Q: An arginine on a target loop faces both an aspartate and an arginine of the starting nanobody. The target is the L-amino acid N-acyltransferase YncA from Streptacidiphilus.

Target: MRQLTIREAVETDAAPLVRVRIDAWRTAYAGMIPPAYLDELDATAAPSRLAEYLRELPRGRHYLVAERDDRVVGFAIAGYERPSVESVRGERTGIGEVHALYVHPDAWFTGTGAALLDAATRRLAESGFHTLTLWVLERNEQARRFYERQGWQPDGATDELRFGGTVLTELRYARPVRQVTPLPRARSAAV

Starting nanobody: QVQLVESGGGLVQAGGSLRLSCAASGFTFSPHLMGWYRQAPGKQRELVAAITDGGLANYADFVKGRFTISRGNAKNTVYLQMNSLSVEDTAVYYCATKLYWDSPYGAFRYWGQGTQVTVSS

The predicted pose of the binder on its target:
Amino acid sequence: MRQLTIREAVETDAAPLVRVRIDAWRTAYAGMIPPAYLDELDATAAPSRLAEYLRELPRGRHYLVAERDDRVVGFAIAGYERPSVESVRGERTGIGEVHALYVHPDAWFTGTGAALLDAATRRLAESGFHTLTLWVLERNEQARRFYERQGWQPDGATDELRFGGTVLTELRYARPVRQVTPLPRARSAAV
Amino acid sequence: QVQLVESGGGLVQAGGSLRLSCAASGFTFSPHLMGWYRQAPGKQRELVAAITDGGLANYADFVKGRFTISRGNAKNTVYLQMNSLSVEDTAVYYCATKLYWDSPYGAFRYWGQGTQVTVSS
């Protein structure tokens, strides 16, 4: 029987998280991101550096792990909205952001991504943010439709990045917190 | 606290050179991607150059071989050597970084206050 657990990351998750990250990136971004760039990220992605980060995780940052059958199969990172070209010019307060959401290809279409996103948005809602944001590649239609099904919409902000002649556009998506369902109580008062 | 401090801007005559420096601090570990953006009056901020922790560099097309990005030995310092400057290079130049594990893509999320470069004819 398969069991899905969403939990906070710990230092010993570093090695499996690096594997999930690299495998997910190579599959999801094939044909979008140059292989040489992904190869360098793989070569410099030391589990010990991620373990150190997890040990000293900044206050207000949430690093969530999806575990199925005692294997790490995905992760999400959430916290305060990070600065961008758009946000640096206009002060924005009370905004939370999902910084990353990745599921290992072996666990796609199992509800793992939705469970991670739900857990991340609940953590942000409990932290008192009134609006949540995330960034997604314009060309990643599968991810865009997934976020739209989860109640996210593009808000018009964009950003660009360049990889040796390749130009990629990111779109910012947003949703209000009042659409995030709070976690139910552990016990019903009816019992 | 993440801090990015640019230096080396100033006034230079066309055809001249400047070297920009940026020191980044407040990270638990070296930023994976460091880069330079610029913004001329009335224009959008645009990428000039970026370099990875491992030394893989990228340049905007308008650079045309005139600029060179590099990182210091500690990998928390980035430089931009700018040669053959023209009036069109007049802008505020911003240092920026991207965290190591956020995403293989994604725009820079940490920015300095900028340093003015003015190229006179």

How are its variants compared?

A: All structures and verdicts on binding are computed rather than measured. Each trial alters the best nanobody so far, called the template. Numbering is sequential along each chain, with no antibody scheme, making that loop arginine target Arg82.

Q: What does p.Gly106Ile, in CDR3, do to target engagement?

A: It probably strengthens it, and this becomes the template. Glycine grazes target Leu161 and Glu170, while isoleucine grazes Leu161 and Arg162, which explains little. The benefit may lie in a shifted pose, where binder Thr28 trades target Glu52 for a hydrogen bond to Glu56.

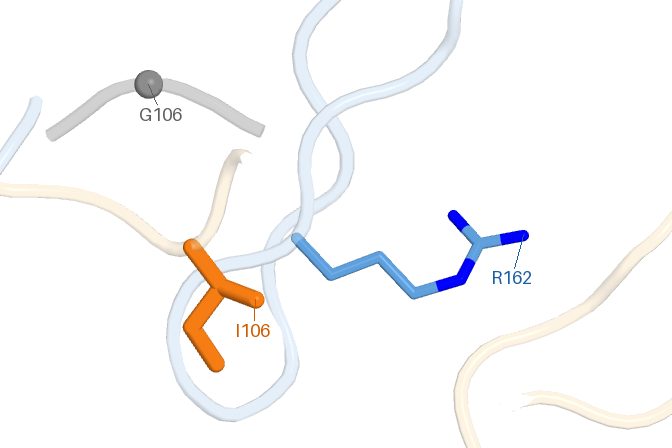
Replacement p.Gly106Ile near target Arg162, with the old binder laid onto the new pose, the old residue gray, the new orange and the target blue. In every panel, a dashed line is a polar contact in that particular model; only those that persist from model to model count as bonds in the text.

Q: Does p.Ser103Thr with p.Arg109Asp, both in CDR3, strengthen or weaken binding?

A: The pair is predicted to weaken it. In the template, Ser103 brushes target Trp25 and Tyr102, and Arg109 forms a salt bridge with target Glu97 despite the nearby Arg61 and Arg82. The variant has no reliable pose, and neither replacement can be singled out.

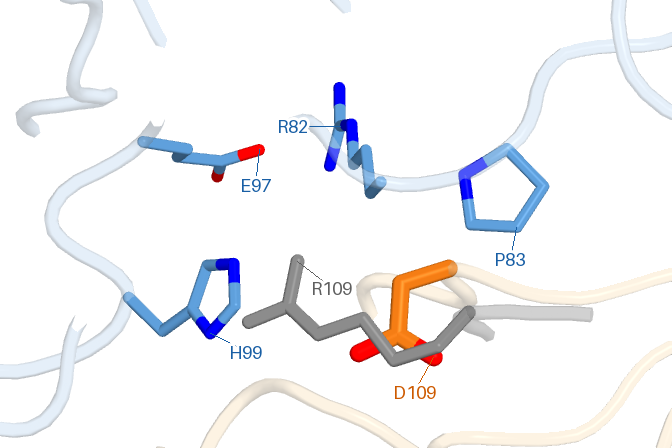
Replacement p.Arg109Asp with target Arg82, Glu97 and His99.

Q: Compared with the template, does p.Tyr105Arg in CDR3 improve binding?

A: No, predicted binding declines sharply. The tyrosine rests against target Leu161, a nonpolar contact that arginine may suit poorly in this template, but the variant cannot be placed with confidence.

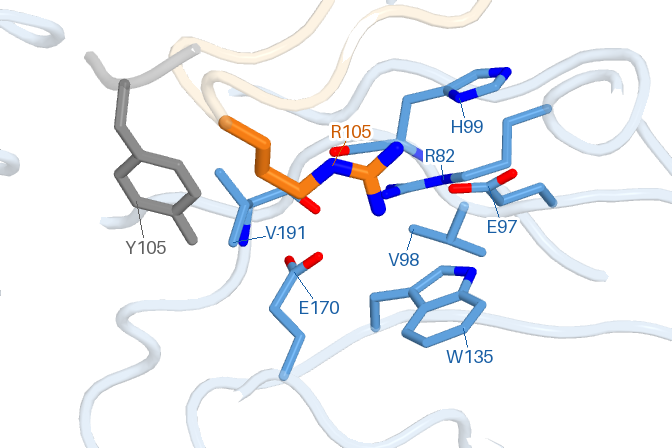
Replacement p.Tyr105Arg, laid onto the earlier pose, with target Arg82, Trp135 and Glu170.

Q: Suppose p.Tyr105Arg comes with p.His32Pro in CDR1. Is the binder poorer?

A: No, it is predicted to be better, and both replacements are kept. Binder His32 hydrogen-bonds to target Arg49, whereas proline lies against target Thr44. The pose shifts, and binder Arg105 exchanges the tyrosine's contact for packing on target Trp135 and salt bridges to Asp159 and Glu170. Only proline separates this variant from the previous one, so it may help the arginine reach that acidic pair.

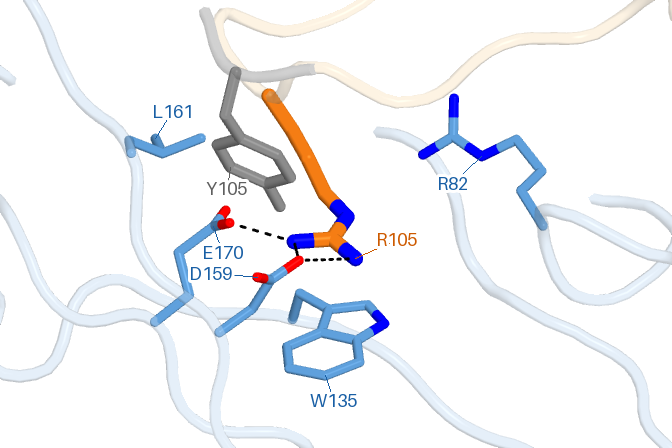
Replacement p.Tyr105Arg with target Trp135, Asp159 and Glu170, the old binder laid onto the new pose.

Q: Predict the effect of p.Asp102Met with p.Ser103Met in CDR3.

A: Probably far weaker engagement, with no dependable pose. Methionine cannot reproduce binder Asp102's salt bridge to target Arg82, and may be crowded where Ser103 fits lightly. Either could contribute.

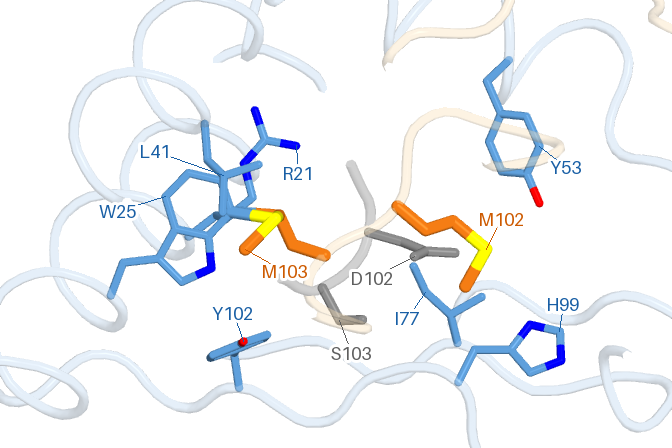
Replacements p.Asp102Met and p.Ser103Met with target Arg21, Trp25, His99 and Tyr102.

Q: Do p.Pro32Leu and p.Arg105Tyr together strengthen or weaken binding?

A: They are predicted to weaken it. The pose moves, and leucine only skims target Arg49, where proline meets target Thr44. Tyrosine packs against target Leu161 and Phe163 and hydrogen-bonds to Glu170, but being neutral it forfeits the salt bridges, plausibly part of the cost.

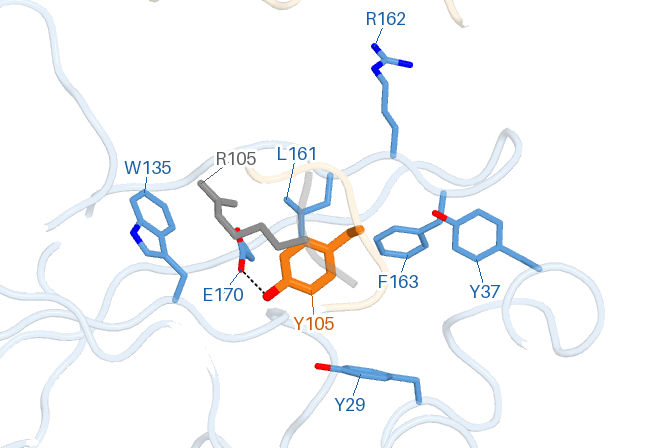
Replacement p.Arg105Tyr with target Leu161, Phe163 and Glu170.

Q: Does p.Ser103Ile with p.Tyr110Arg, in CDR3, improve on the template?

A: No, modelled binding falls steeply, leaving the pose uncertain. Isoleucine adds branched bulk near target Trp25, and arginine brings like charge to where binder Tyr110 grazes target Arg61. Both are possible causes.

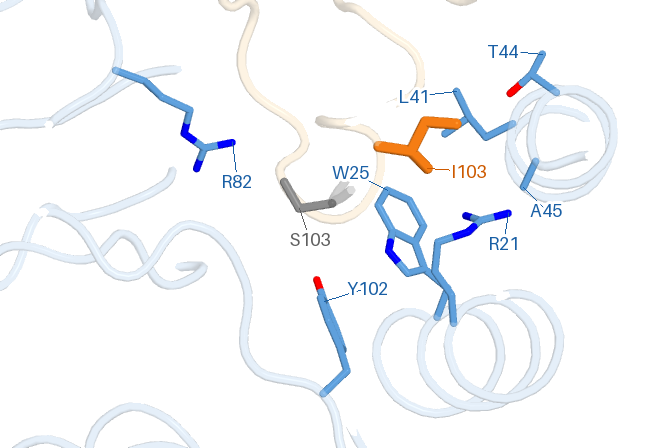
Replacement p.Ser103Ile with target Trp25, Arg82 and Tyr102.

Q: Suppose p.Pro32Leu accompanies p.Tyr100Trp in CDR3. Does binding suffer?

A: Yes, greatly, in the prediction. Binder Tyr100 hydrogen-bonds to target Arg21 and nestles against Arg49, Leu50 and Tyr53. Tryptophan might be too large there, but the proline also goes, and no trustworthy pose shows what happens.

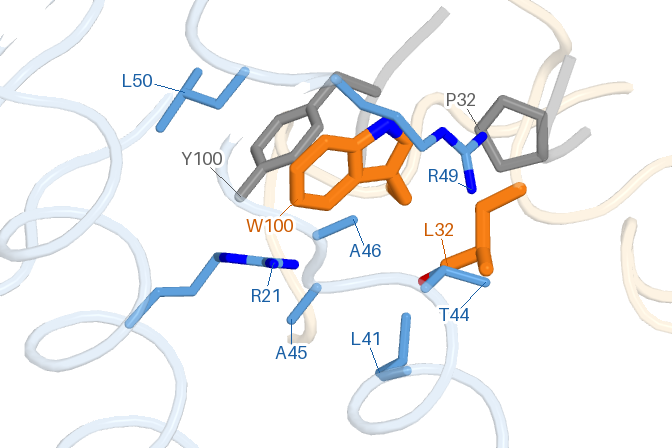
Replacements p.Tyr100Trp and p.Pro32Leu with target Arg21, Thr44, Arg49 and Leu50.

Q: What is the consequence of p.Ile106Phe?

A: Probably much weaker engagement. Isoleucine makes a hydrophobic contact with target Leu161 in this template. A rigid ring may fit less well, although its placement is unresolved.

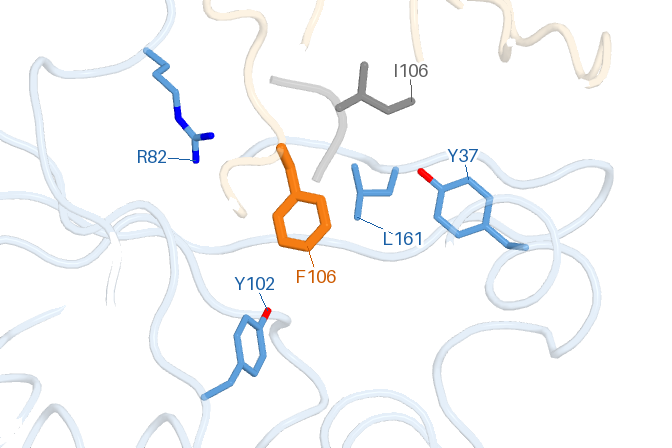
Replacement p.Ile106Phe, laid onto the earlier pose, with target Tyr37 and Leu161.

Q: Is p.Pro32Ser with p.Trp101Val in CDR3 expected to strengthen or weaken binding?

A: It is expected to weaken it greatly, and no clear pose emerges. Binder Trp101 covers target Trp25, Tyr37 and Leu41, while its backbone hydrogen-bonds to Arg21. Valine probably cannot span that surface, though losing the proline may also matter.

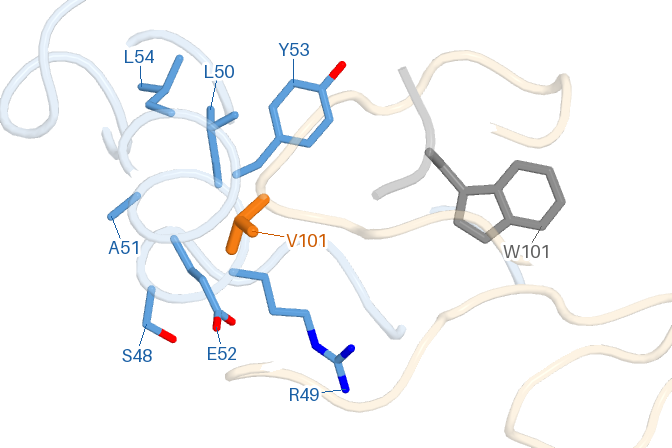
Replacement p.Trp101Val, laid onto the earlier pose, with target Arg49, Leu50 and Tyr53.

Q: Against the template, does p.Phe29Asn in CDR1 with p.Ser103Lys bind better?

A: No, computed binding is far worse, without a settled pose. The binder gives up a ring lying along target Ser48, Arg49 and Glu52, and gains a long cation at a position near target Arg82. Either might hurt.

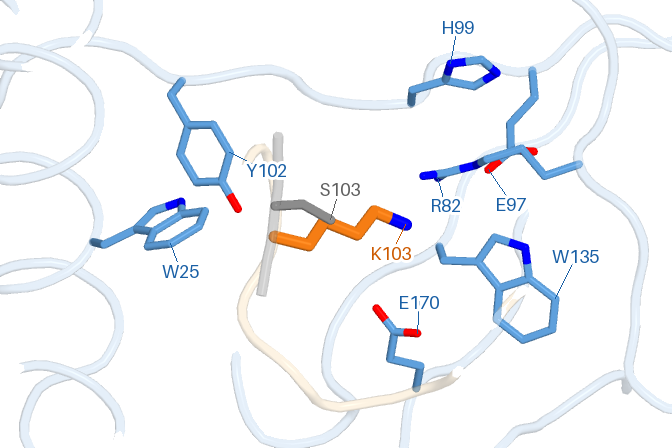
Replacement p.Ser103Lys with target Trp25, Arg82, His99 and Tyr102.

Q: Suppose CDR2 carries p.Leu56Val and p.Asn58Arg. Is that a poorer binder?

A: Yes, it is predicted to be far poorer. Binder Leu56 leans on target Tyr37 and Glu40, and Asn58 hydrogen-bonds to the backbone of target Arg162. Shorter reach and charge repulsion are plausible causes, with no firm pose to support them.

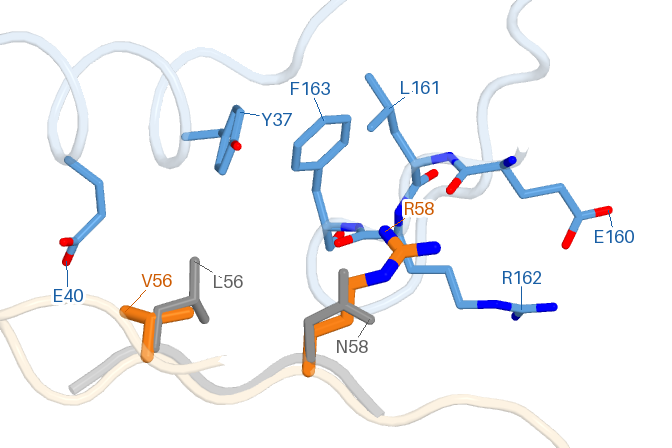
Replacements p.Asn58Arg and p.Leu56Val, laid onto the earlier pose, with target Tyr37, Glu40 and Arg162.

Q: Predict engagement with p.Phe29Met and p.Asn58Tyr.

A: Probably far weaker. Methionine lacks the flat face that meets target Arg49, and tyrosine is unlikely to copy asparagine's hydrogen bond to the target backbone. The new contacts are too uncertain to apportion the loss.

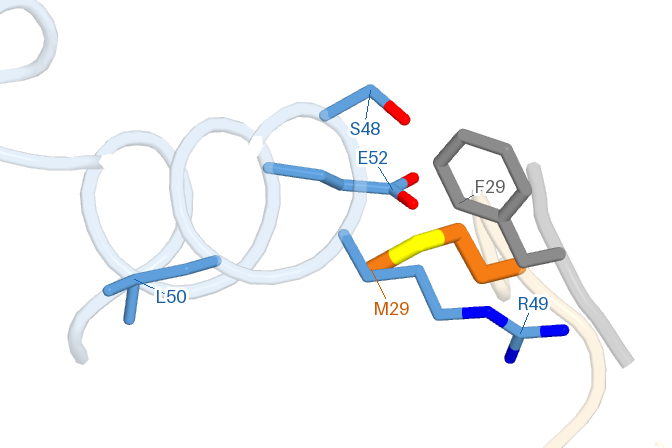
Replacement p.Phe29Met, laid onto the earlier pose, with target Ser48, Arg49 and Glu52.

Q: Does p.Ser30Asn in CDR1 with p.Ser103Pro strengthen or weaken binding?

A: The prediction is a large weakening, with no convincing pose. Binder Ser30 bonds to target Arg49 through its backbone, which asparagine could also do. Proline might distort CDR3, but the contacts do not settle this.

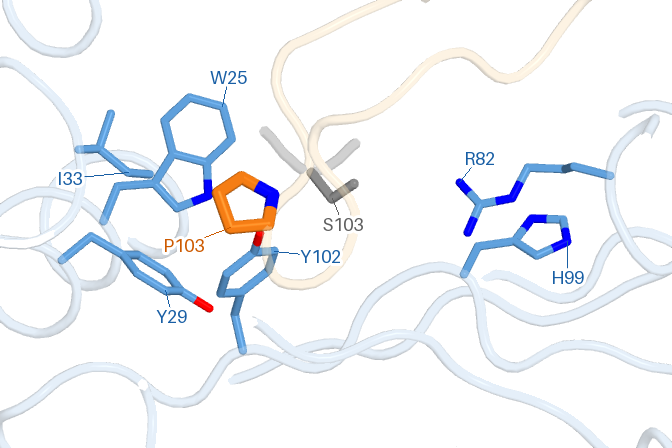
Replacement p.Ser103Pro with target Trp25, Arg82 and Tyr102.

Q: Does p.Asp53His in CDR2 with p.Arg109Asp improve on the template?

A: Yes, predicted binding improves greatly, and both are carried forward. Histidine keeps the old aspartate's contact with target Thr44. Binder Arg109 hydrogen-bonds to target His99 but crowds the positive Arg61 and Arg82, whereas Asp109 forms salt bridges with both and touches target Pro58. Binder Ser103 also settles against target Tyr102. Turning repulsion into attraction is a likely explanation, but neither replacement is tested alone, and Asp109 fares worse alongside Thr103 in an earlier template.

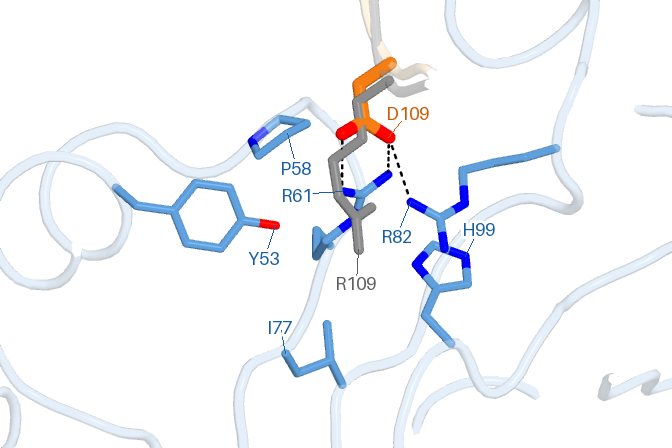
Replacement p.Arg109Asp with target Pro58, Arg61 and Arg82.

Q: Suppose this template carries p.Ile106Phe. Does it become poorer?

A: Yes, it is predicted to. The ring retains target Leu161 and adds Tyr37, while binder Leu56 loses target Glu40. Reaching a new partner may come at a neighbour's expense.

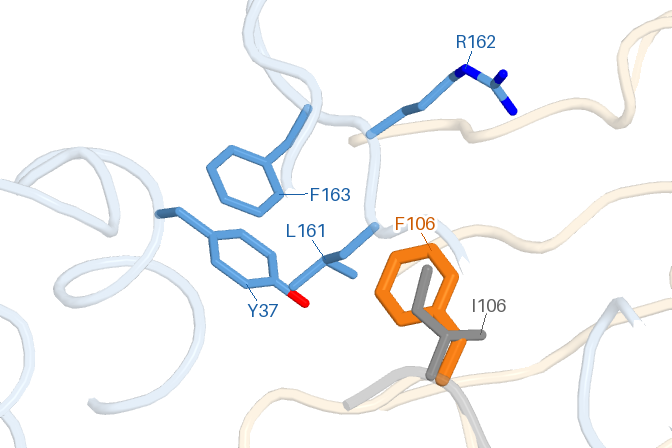
Replacement p.Ile106Phe with target Tyr37, Leu161 and Phe163.

Q: What follows from p.Tyr100Phe with p.Arg105Lys?

A: Probably far weaker engagement. Phenylalanine keeps target Leu50 and Tyr53 and adds Arg21. Lysine retains the salt bridge to target Glu170 and meets Leu161, but loses Asp159 and Trp135, while binder Ile106 leaves target Leu161. Arginine's broad, flat charged group may serve this site better, although the missing tyrosine hydroxyl could also count.

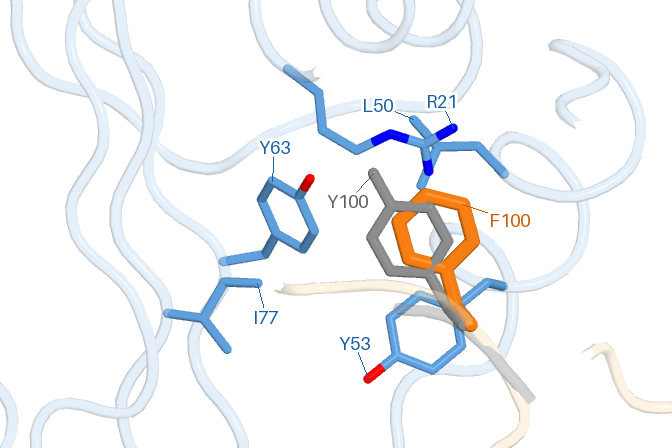
Replacement p.Tyr100Phe with target Arg21, Leu50 and Tyr53.

Q: Which design ranks best overall?

A: The one carrying p.His32Pro, p.Asp53His, p.Tyr105Arg, p.Gly106Ile and p.Arg109Asp. It is predicted to bind far better than the start, with a confidently modelled interface.

Its sequence: QVQLVESGGGLVQAGGSLRLSCAASGFTFSPPLMGWYRQAPGKQRELVAAITHGGLANYADFVKGRFTISRGNAKNTVYLQMNSLSVEDTAVYYCATKLYWDSPRIAFDYWGQGTQVTVSS

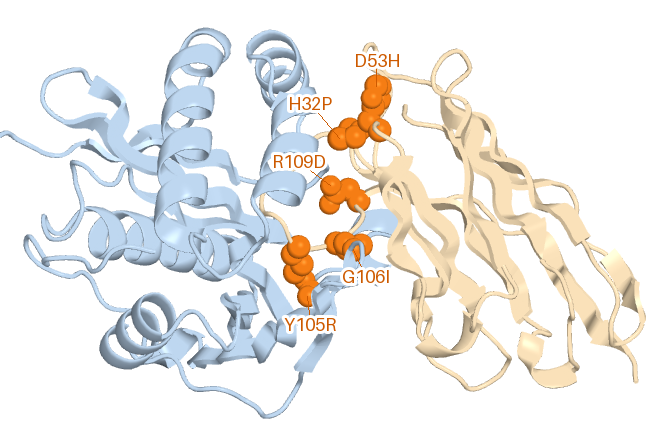
The final complex, with the target pale blue, the binder pale orange and side chains differing from the start as orange spheres.

Q: What does this target want from a binder?

A: The predictions favor matched charges in CDR3: Asp102 and Asp109 facing target Arg82, with Asp109 also reaching target Arg61, and Arg105 facing target Asp159 and Glu170. Context matters, since the gain with binder Arg105 appears only alongside Pro32, and that with Asp109 alongside His53.

Around these charges, they favor nonpolar packing: binder Phe29 along target Arg49, Tyr100 against target Leu50 and Tyr53, Trp101 and Pro104 by target Leu41, and Ile106 on target Leu161. In CDR2, Leu56 supplies packing and Asn58 a hydrogen bond to the target backbone.

They disfavor phenylalanine at binder position 106. Replacing the small Ser103, altering the aromatic contacts or putting lysine at 105 also looks risky, although that evidence comes entirely from paired replacements.